Side-chain changes in a minibinder against the RimO N-terminal domain

The target was the MTTase N-terminal domain of ribosomal protein uS12 methylthiotransferase RimO from Campylobacter jejuni subsp. jejuni serotype O:2.

Target sequence: SKLYLMSLGCNKNLVDSEIMLGHLSAYELCDEPSKADVLIVNTCGFIDSAKKESINAILDLHEQRKKDSLLVVTGCLMQRYREELMKELPEVDLFTGVGDYERIDEMILKKTN

Starting sequence of the 89-residue minibinder: SLESLIEKRFPSPEERRRFFRENFRYFARRFLGFNEEEADRKIDEVFRKAGDDVARILREIRRVFAELHPDPEDVFRRMRIVLALKALN

Modelled complex:
């Protein structure tokens, strides 16, 4: 299976992205959203510009992705605004928080059955 | 509602105009191809038509996208989500 990962914003997100990738080693990384089976957006909500970037990235990837792929949103924007994002972004298949990185593979498998 | 969030978060008309201008500049540049001066002229038109009422400002911004973009509901929806998150801050 192919994995597309987009890491937005801050240095902490880069570290967290590396942690997530360690738990997703069965996936082949790809640089084309339209070929990915799983797409992860590691969002940032710390500054205002990151909010705009995160929302647009999520929706751009939804437009580019395969119909049978899984769109996953995580990161601090998700942690801070979980309820609003779940309400406003029905396109997202899985929302996870910063505490879920070590279980990310289990959560994805549960959604892809 | 988005209107209530913005009204509560930005109680003065000047704060509201600054909030709308900053965010409109971003979306107009990204989705309408505007430079900063074009975006500022257009949002000033919005303020002149709508006054200080948040719901009317949002309706006028929606009309700008409807006039100028092939998928205006998508652009306006993206903007509304961003505005909501910033107003919740």
């Amino acid at each position: 299976s192919k994995l597309y990962l987009m890491s937005l914003g801050c240095n902490k997100n880069l570290v967290d992205s590396e942690i997530m990738l360690g738990h997703l080693s069965a996936y082949e990384l790809c640089d084309e959203p339209s070929k990915a089976d799983v797409l992860i957006v590691n969002t940032c909500g710390f500054i205002d510009s990151a909010k705009k970037e995160s929302i647009n990235a999520i929706l751009d990837l939804h437009e580019q992705r395969k119909k049978d792929s899984l769109l996953v949103v995580t990161g601090c924007l998700m942690q801070r605004y979980r309820e609003e994002l779940m309400k406003e972004l029905p396109e997202v298949d899985l929302f996870t928080g910063v505490g879920d990185y070590e279980r990310i593979d289990e959560m994805i498998l549960k959604k892809t059955n | 509602s988005l209107e209530s969030l913005i009204e509560k978060r930005f109680p003065s008309p000047e704060e509201r105009r600054r909030f709308f201008r900053e965010n409109f500049r971003y979306f107009a540049r990204r989705f309408l191809g505007f430079n900063e001066e074009e975006a500022d002229r257009k949002i000033d038109e919005v303020f002149r038509k709508a006054g200080d009422d948040v719901a009317r400002i949002l309706r006028e911004i929606r009309r700008v996208f409807a006039e100028l973009h092939p998928d205006p509901e998508d652009v306006f929806r993206r903007m509304r989500i961003v505005l909501a998150l910033k107003a919740l801050n």

Every structure and outcome described here was computed, so all statements about binding are predictions rather than measurements.

Round 1 changed phenylalanine 76 to isoleucine in helix 5 of the starting design, which served as the first reference, and was predicted to be harmless. Neither side chain kept a steady contact with the target, so exchanging one hydrophobic group for another probably left the interface undisturbed. The change was not kept.

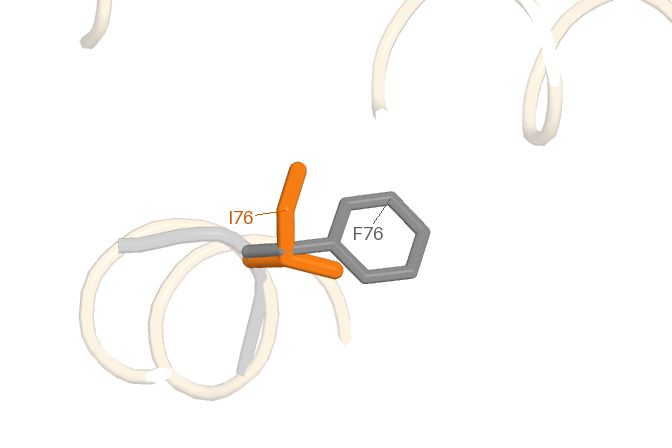
Binder phenylalanine 76 (gray) to isoleucine (orange), with no target residue (blue in close-ups) near enough to be drawn. In every panel, a dashed line is a polar contact in that particular model; the text follows the consensus of the predictions, so the two can differ.

In round 2, leucine 88 to methionine, near the end of binder helix 5, was predicted to be tolerated but brought no gain. Both residues lay against target Tyr81 and Glu84. Methionine is nonpolar and close to leucine in size, which may have let it cover the same surface. The reference retained leucine.

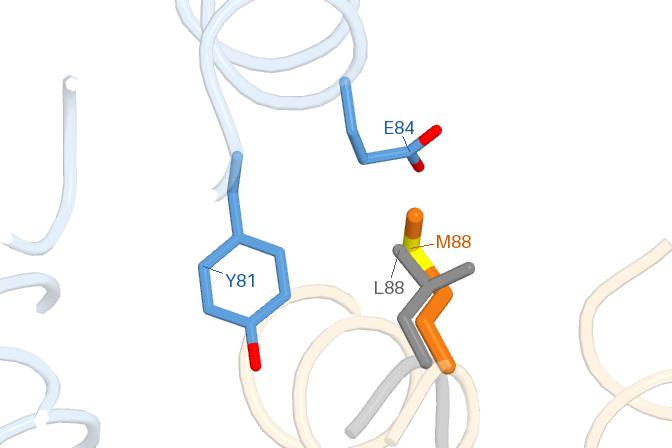
Binder leucine 88 to methionine, with target Tyr81 and Glu84.

Round 3 changed arginine 77 to aspartate in binder helix 5 and was predicted to impair binding severely. Arg77 had formed a salt bridge with target Glu91 and a hydrogen bond to the backbone of target Glu88. The variant could not be placed reliably on the target and was discarded. A short, negative side chain presumably could not replace a long, positive hydrogen-bond donor at this acidic site.

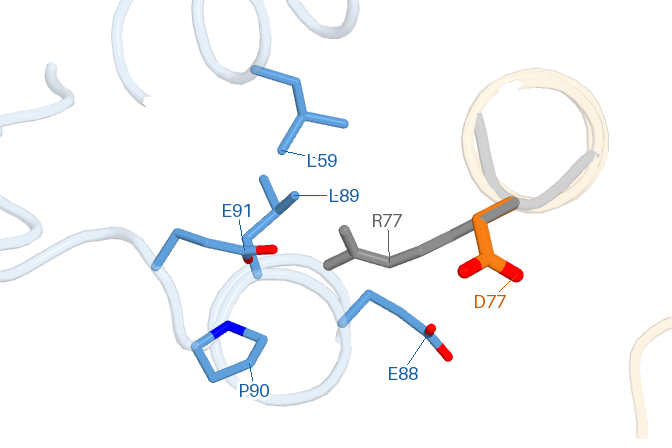
Binder arginine 77 to aspartate, overlaid on the reference pose, with target Leu59, Glu88, Leu89, Pro90 and Glu91.

Alanine 84 to arginine, in binder helix 5, was predicted to be advantageous in round 4. The alanine had only grazed target Glu84, whereas the arginine reached target Glu88 and formed a salt bridge. The gain probably came from extending a positive charge to an acidic group that a methyl side chain could not engage. This variant became the reference.

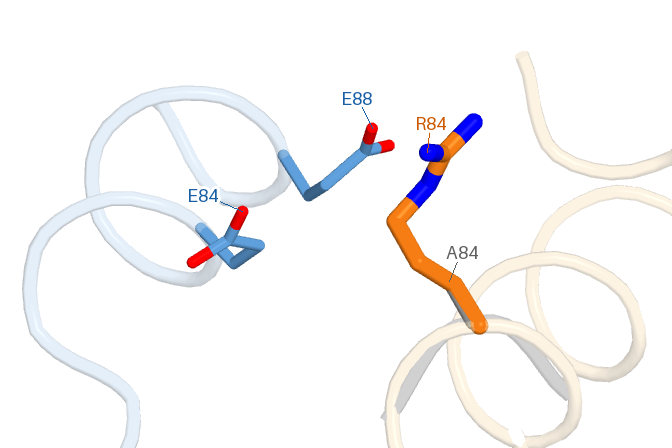
Binder alanine 84 to arginine, with target Glu84 and Glu88.

In round 5, binder arginine 77 to methionine was computed to be highly unfavorable and was rejected. No dependable model of the complex emerged. Methionine is long and flexible, but it lacks the charged guanidinium group that had engaged target Glu91 and the backbone of target Glu88. Charge repulsion alone was therefore unlikely to explain the earlier aspartate result.

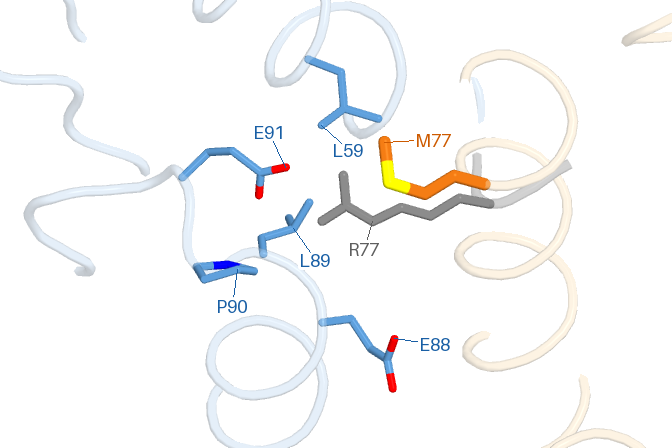
Binder arginine 77 to methionine, with target Leu59 and Glu88 through Glu91.

Round 6 changed arginine 30 to histidine in binder helix 2, with an effect predicted to be neutral. Arg30 had rested against target Asn56 and formed a salt bridge with target Asp60, while histidine made no lasting contact. That bridge apparently contributed little, as can happen when water competes for charged groups. The reference was unchanged.

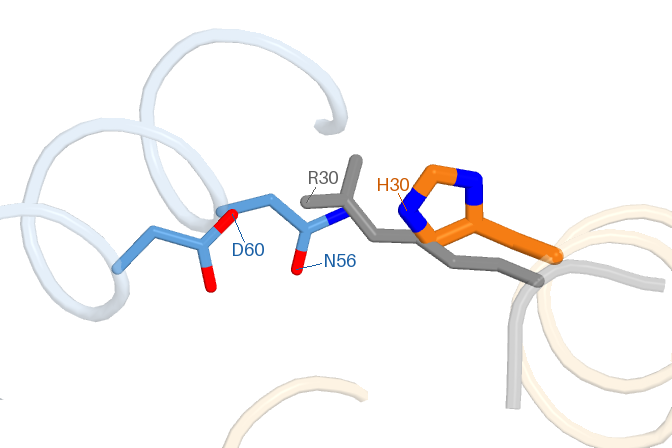
Binder arginine 30 to histidine, with target Asn56 and Asp60.

Asparagine 89 to phenylalanine, in the loop at the binder's C terminus, was inferior by the score in round 7 and was dropped. Asparagine had brushed target Lys51, Arg80 and Tyr81, and phenylalanine stayed marginally in touch with Arg80 and Tyr81. Such faint contacts did not explain the decline, although a large nonpolar ring left unburied may have been a liability.

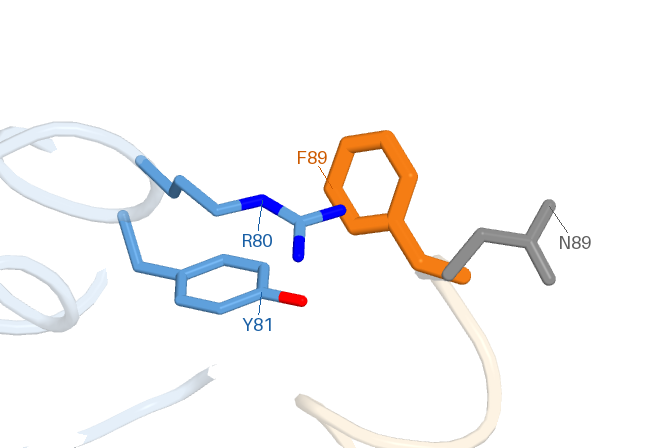
Binder asparagine 89 to phenylalanine, with target Arg80 and Tyr81.

In round 8, binder arginine 30 to proline was predicted to be tolerated. The contacts with target Asn56 and Asp60 gave way to a glancing one with target Lys52. Binder Phe27 settled against that lysine, and binder Lys86 was no longer close to it. Target Asn56 also lost its hydrogen bond from binder Tyr26 and its packing with binder Phe31. Proline often distorts helices, so the neutral result suggested that this part of helix 2 could rearrange at little cost. The reference kept arginine.

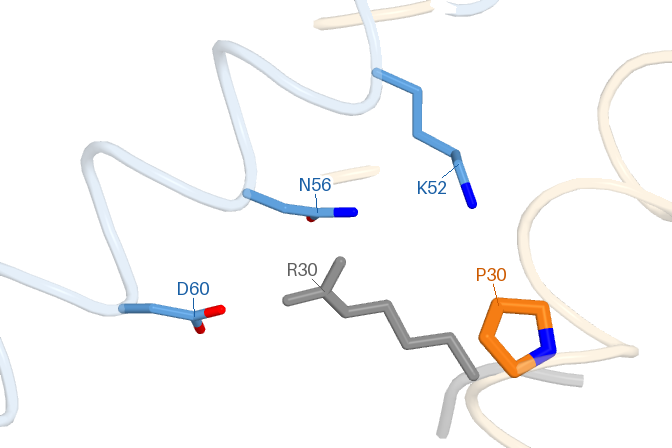
Binder arginine 30 to proline, with target Lys52, Asn56 and Asp60.

Round 9 changed arginine 78 to aspartate in binder helix 5 and was predicted to be very damaging. On the target, Arg78 had hydrogen-bonded to Asn56, leaned on Leu59 and formed salt bridges with Asp60 and Glu63. The variant had no credible bound arrangement and was set aside. Aspartate probably both removed this network and turned a negative charge toward the target's carboxylates.

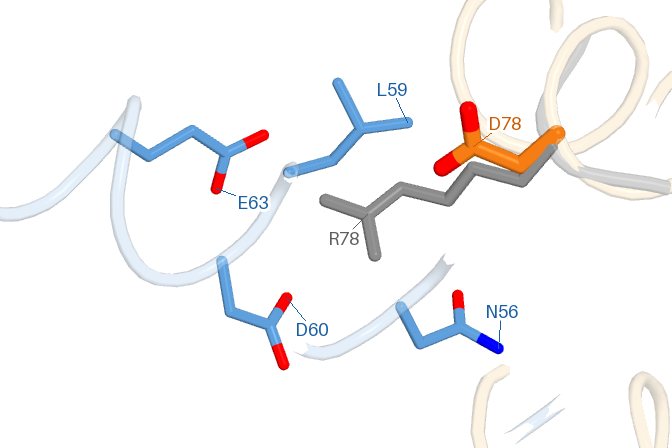
Binder arginine 78 to aspartate, overlaid on the reference pose, with target Asn56, Leu59, Asp60 and Glu63.

Arginine 16 to glutamine, in binder helix 2, was computed to be neutral in round 10 and was not adopted. Neither residue engaged the target consistently, which suggested that positive charge mattered at particular interface sites more than across the binder as a whole.

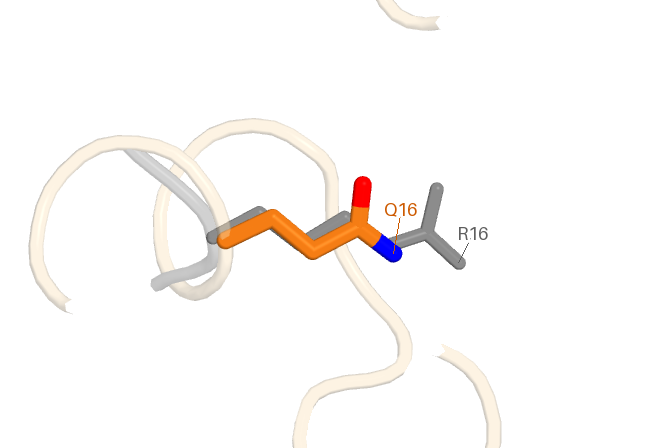
Binder arginine 16 to glutamine, with no target residue near enough to be drawn.

In round 11, valine 82 to tyrosine in binder helix 5 was predicted to be harmful. Valine had fitted against target Lys52 and Ile55. Tyrosine kept those contacts and added target Lys51, while binder Lys86 no longer sat near the like charge of target Lys52. These apparent gains did not account for the result, but the bulky ring may have fitted poorly in a space suited to a compact residue. Valine stayed.

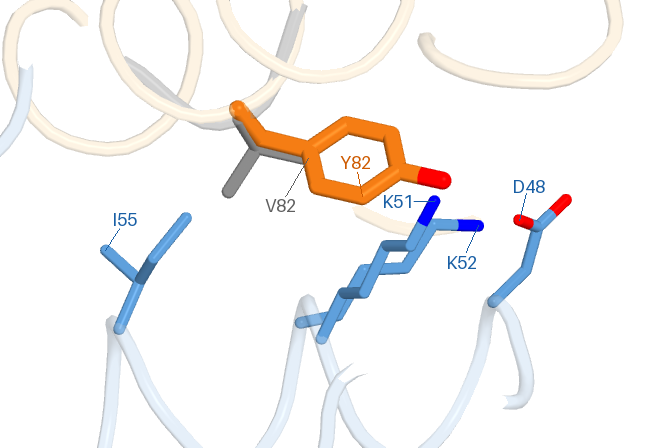
Binder valine 82 to tyrosine, with target Asp48, Lys51, Lys52 and Ile55.

Round 12 changed binder arginine 77 to phenylalanine, giving a variant that was far inferior by the score. Its position on the target was uncertain, and it was rejected. A phenyl ring can supply neither the salt bridge to target Glu91 nor the hydrogen bond to the backbone of target Glu88. Acidic, aliphatic and aromatic replacements had now fared alike, pointing to the loss of those polar interactions as the common cause.

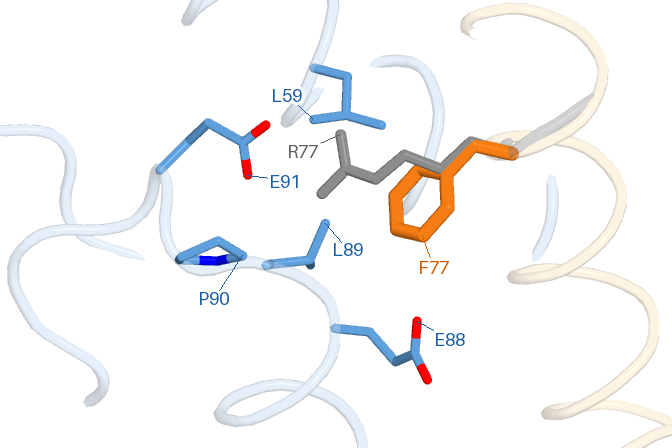
Binder arginine 77 to phenylalanine, overlaid on the reference pose, with target Leu59 and Glu88 through Glu91.

In round 13, lysine 86 to isoleucine in binder helix 5 was predicted to improve binding greatly. Lysine had lain against target Asp48 and Lys52, with its positive charge close to that of Lys52. Isoleucine kept the contact with Asp48 without this repulsion. Elsewhere, binder Asn23 gained a hydrogen bond to target Lys52, and binder Tyr26 lost its bond to target Asn56. Replacing a poorly placed charge with a nonpolar group was the likely benefit. The variant, carrying both Arg84 and Ile86, became the reference.

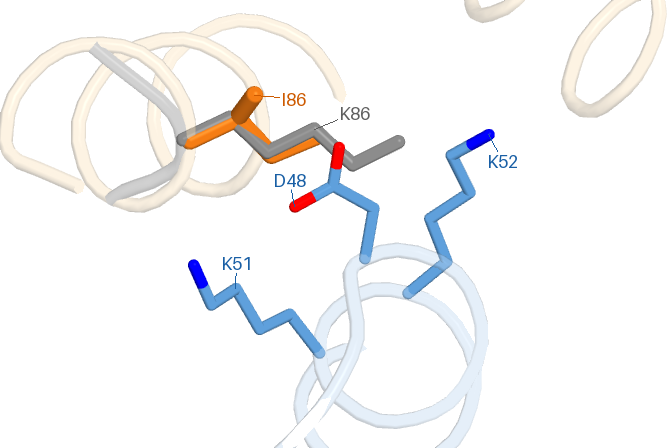
Binder lysine 86 to isoleucine, with target Asp48, Lys51 and Lys52.

Binder isoleucine 86 to histidine was computed to be unfavorable in round 14. Histidine still touched target Asp48, added a hydrogen bond to it and reached target Lys51. However, binder Asn23 lost its bond to target Lys52, and binder Asn89 now bonded to target Arg80 and Tyr81 through its side chain instead of its backbone. Together with the lysine result, this suggested that position 86 was better served by a nonpolar residue than by additional polar contacts. Isoleucine was retained.

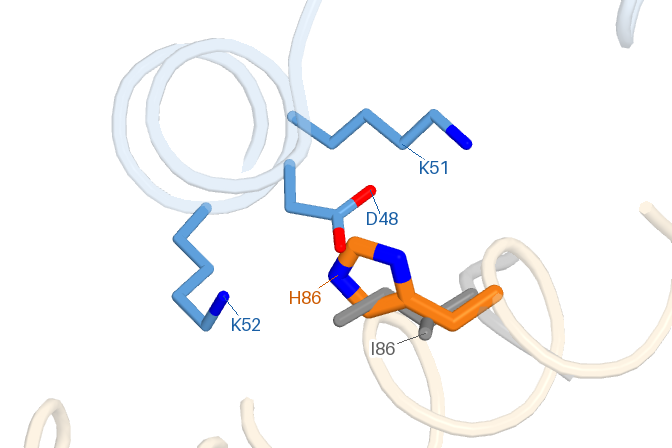
Binder isoleucine 86 to histidine, with target Asp48, Lys51 and Lys52.

Round 15 changed lysine 42 to histidine in binder helix 3 and was predicted to be harmless. The position had no persistent target contact before or after, which probably explained its indifference. The reference stood.

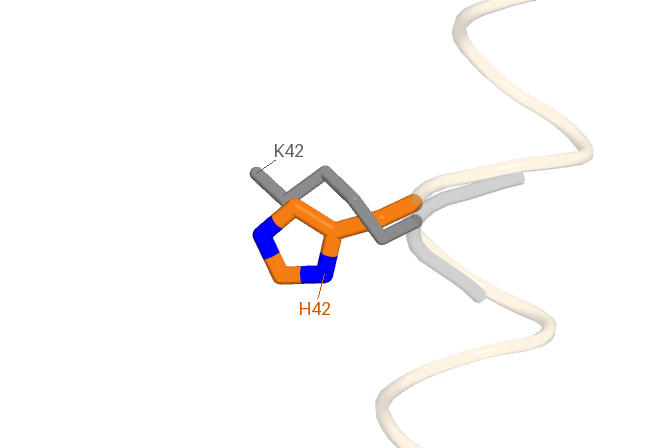
Binder lysine 42 to histidine, with no target residue near enough to be drawn.

In round 16, binder arginine 30 to tyrosine was about equal to the reference by the score and was not kept. Tyrosine preserved the packing against target Asn56 and replaced the salt bridge to target Asp60 with a hydrogen bond. As with histidine and proline, the position appeared not to need a positive charge.

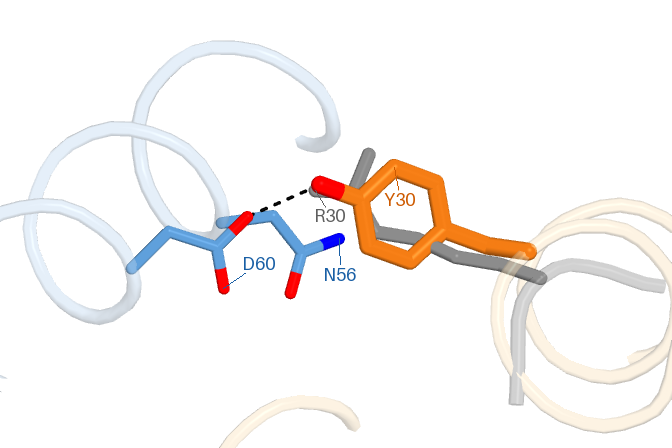
Binder arginine 30 to tyrosine, with target Asn56 and Asp60.

Glutamate 22 to aspartate, in binder helix 2, was predicted to be tolerated in round 17, leaving the reference as it was. Both acids only skimmed target Lys52, but the hydrogen bond from binder Asn23 to that lysine disappeared. Its loss at no evident cost argued against this bond being the main cause of the outcomes at binder position 86.

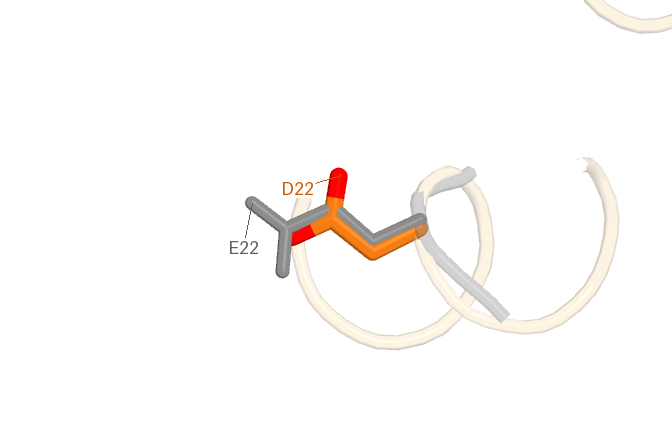
Binder glutamate 22 to aspartate, with no target residue near enough to be drawn.

Round 18 changed binder valine 82 to leucine and was predicted to be strongly damaging. Leucine stayed against target Lys52 but exchanged target Ile55 for Lys51, while binder Tyr26 regained its hydrogen bond to target Asn56. Like tyrosine, leucine may have been too long for the site, and its loss of hydrophobic contact with Ile55 could explain the larger penalty. The change was discarded.

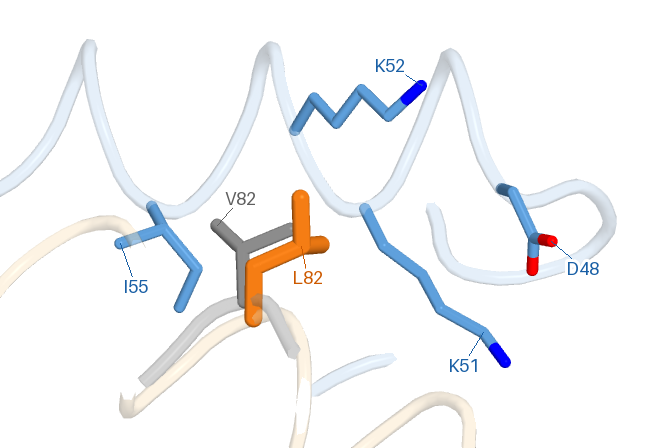
Binder valine 82 to leucine, with target Asp48, Lys51, Lys52 and Ile55.

In round 19, glutamate 36 to proline in binder helix 3 was computed to be neutral and was not carried forward. Neither residue had a stable contact with the target, so any local effect on the backbone probably did not reach the interface.

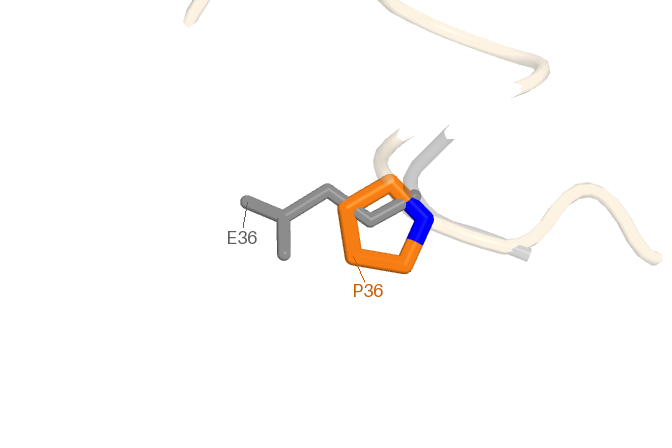
Binder glutamate 36 to proline, with no target residue near enough to be drawn.

The best design overall was the reference from round 13, which combined alanine 84 to arginine with lysine 86 to isoleucine. It was far superior to the starting design by the score, and its interface was predicted with confidence.

Final sequence: SLESLIEKRFPSPEERRRFFRENFRYFARRFLGFNEEEADRKIDEVFRKAGDDVARILREIRRVFAELHPDPEDVFRRMRIVLRLIALN

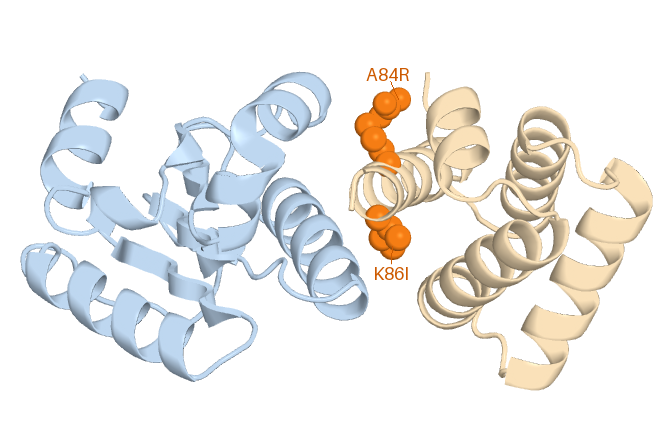
The final complex, with the target in pale blue, the binder in pale orange and the changed binder side chains, Arg84 and Ile86, as orange spheres.

The predictions favored an interface carried by binder helix 5, with arginines facing the target's acidic residues. Binder Arg77 engaged target Glu91 and the Glu88 backbone, binder Arg78 paired with target Asp60 and Glu63, and binder Arg84 bridged target Glu84 and Glu88 in the final model. They also favored nonpolar side chains nearby: a compact valine at binder position 82 against target Lys52 and Ile55, and isoleucine at position 86 beside target Asp48. Binder Ile81 and Leu85 also covered target Ile55 but were never varied, while binder position 88 accepted leucine or methionine against target Tyr81. Binder position 30 was permissive, as were the tested sites without target contacts. The changes to avoid in the binder, according to the predictions, were replacing Arg77, reversing the charge of Arg78, enlarging Val82, placing lysine or histidine at position 86 near the target's lysines, and ending the chain with phenylalanine.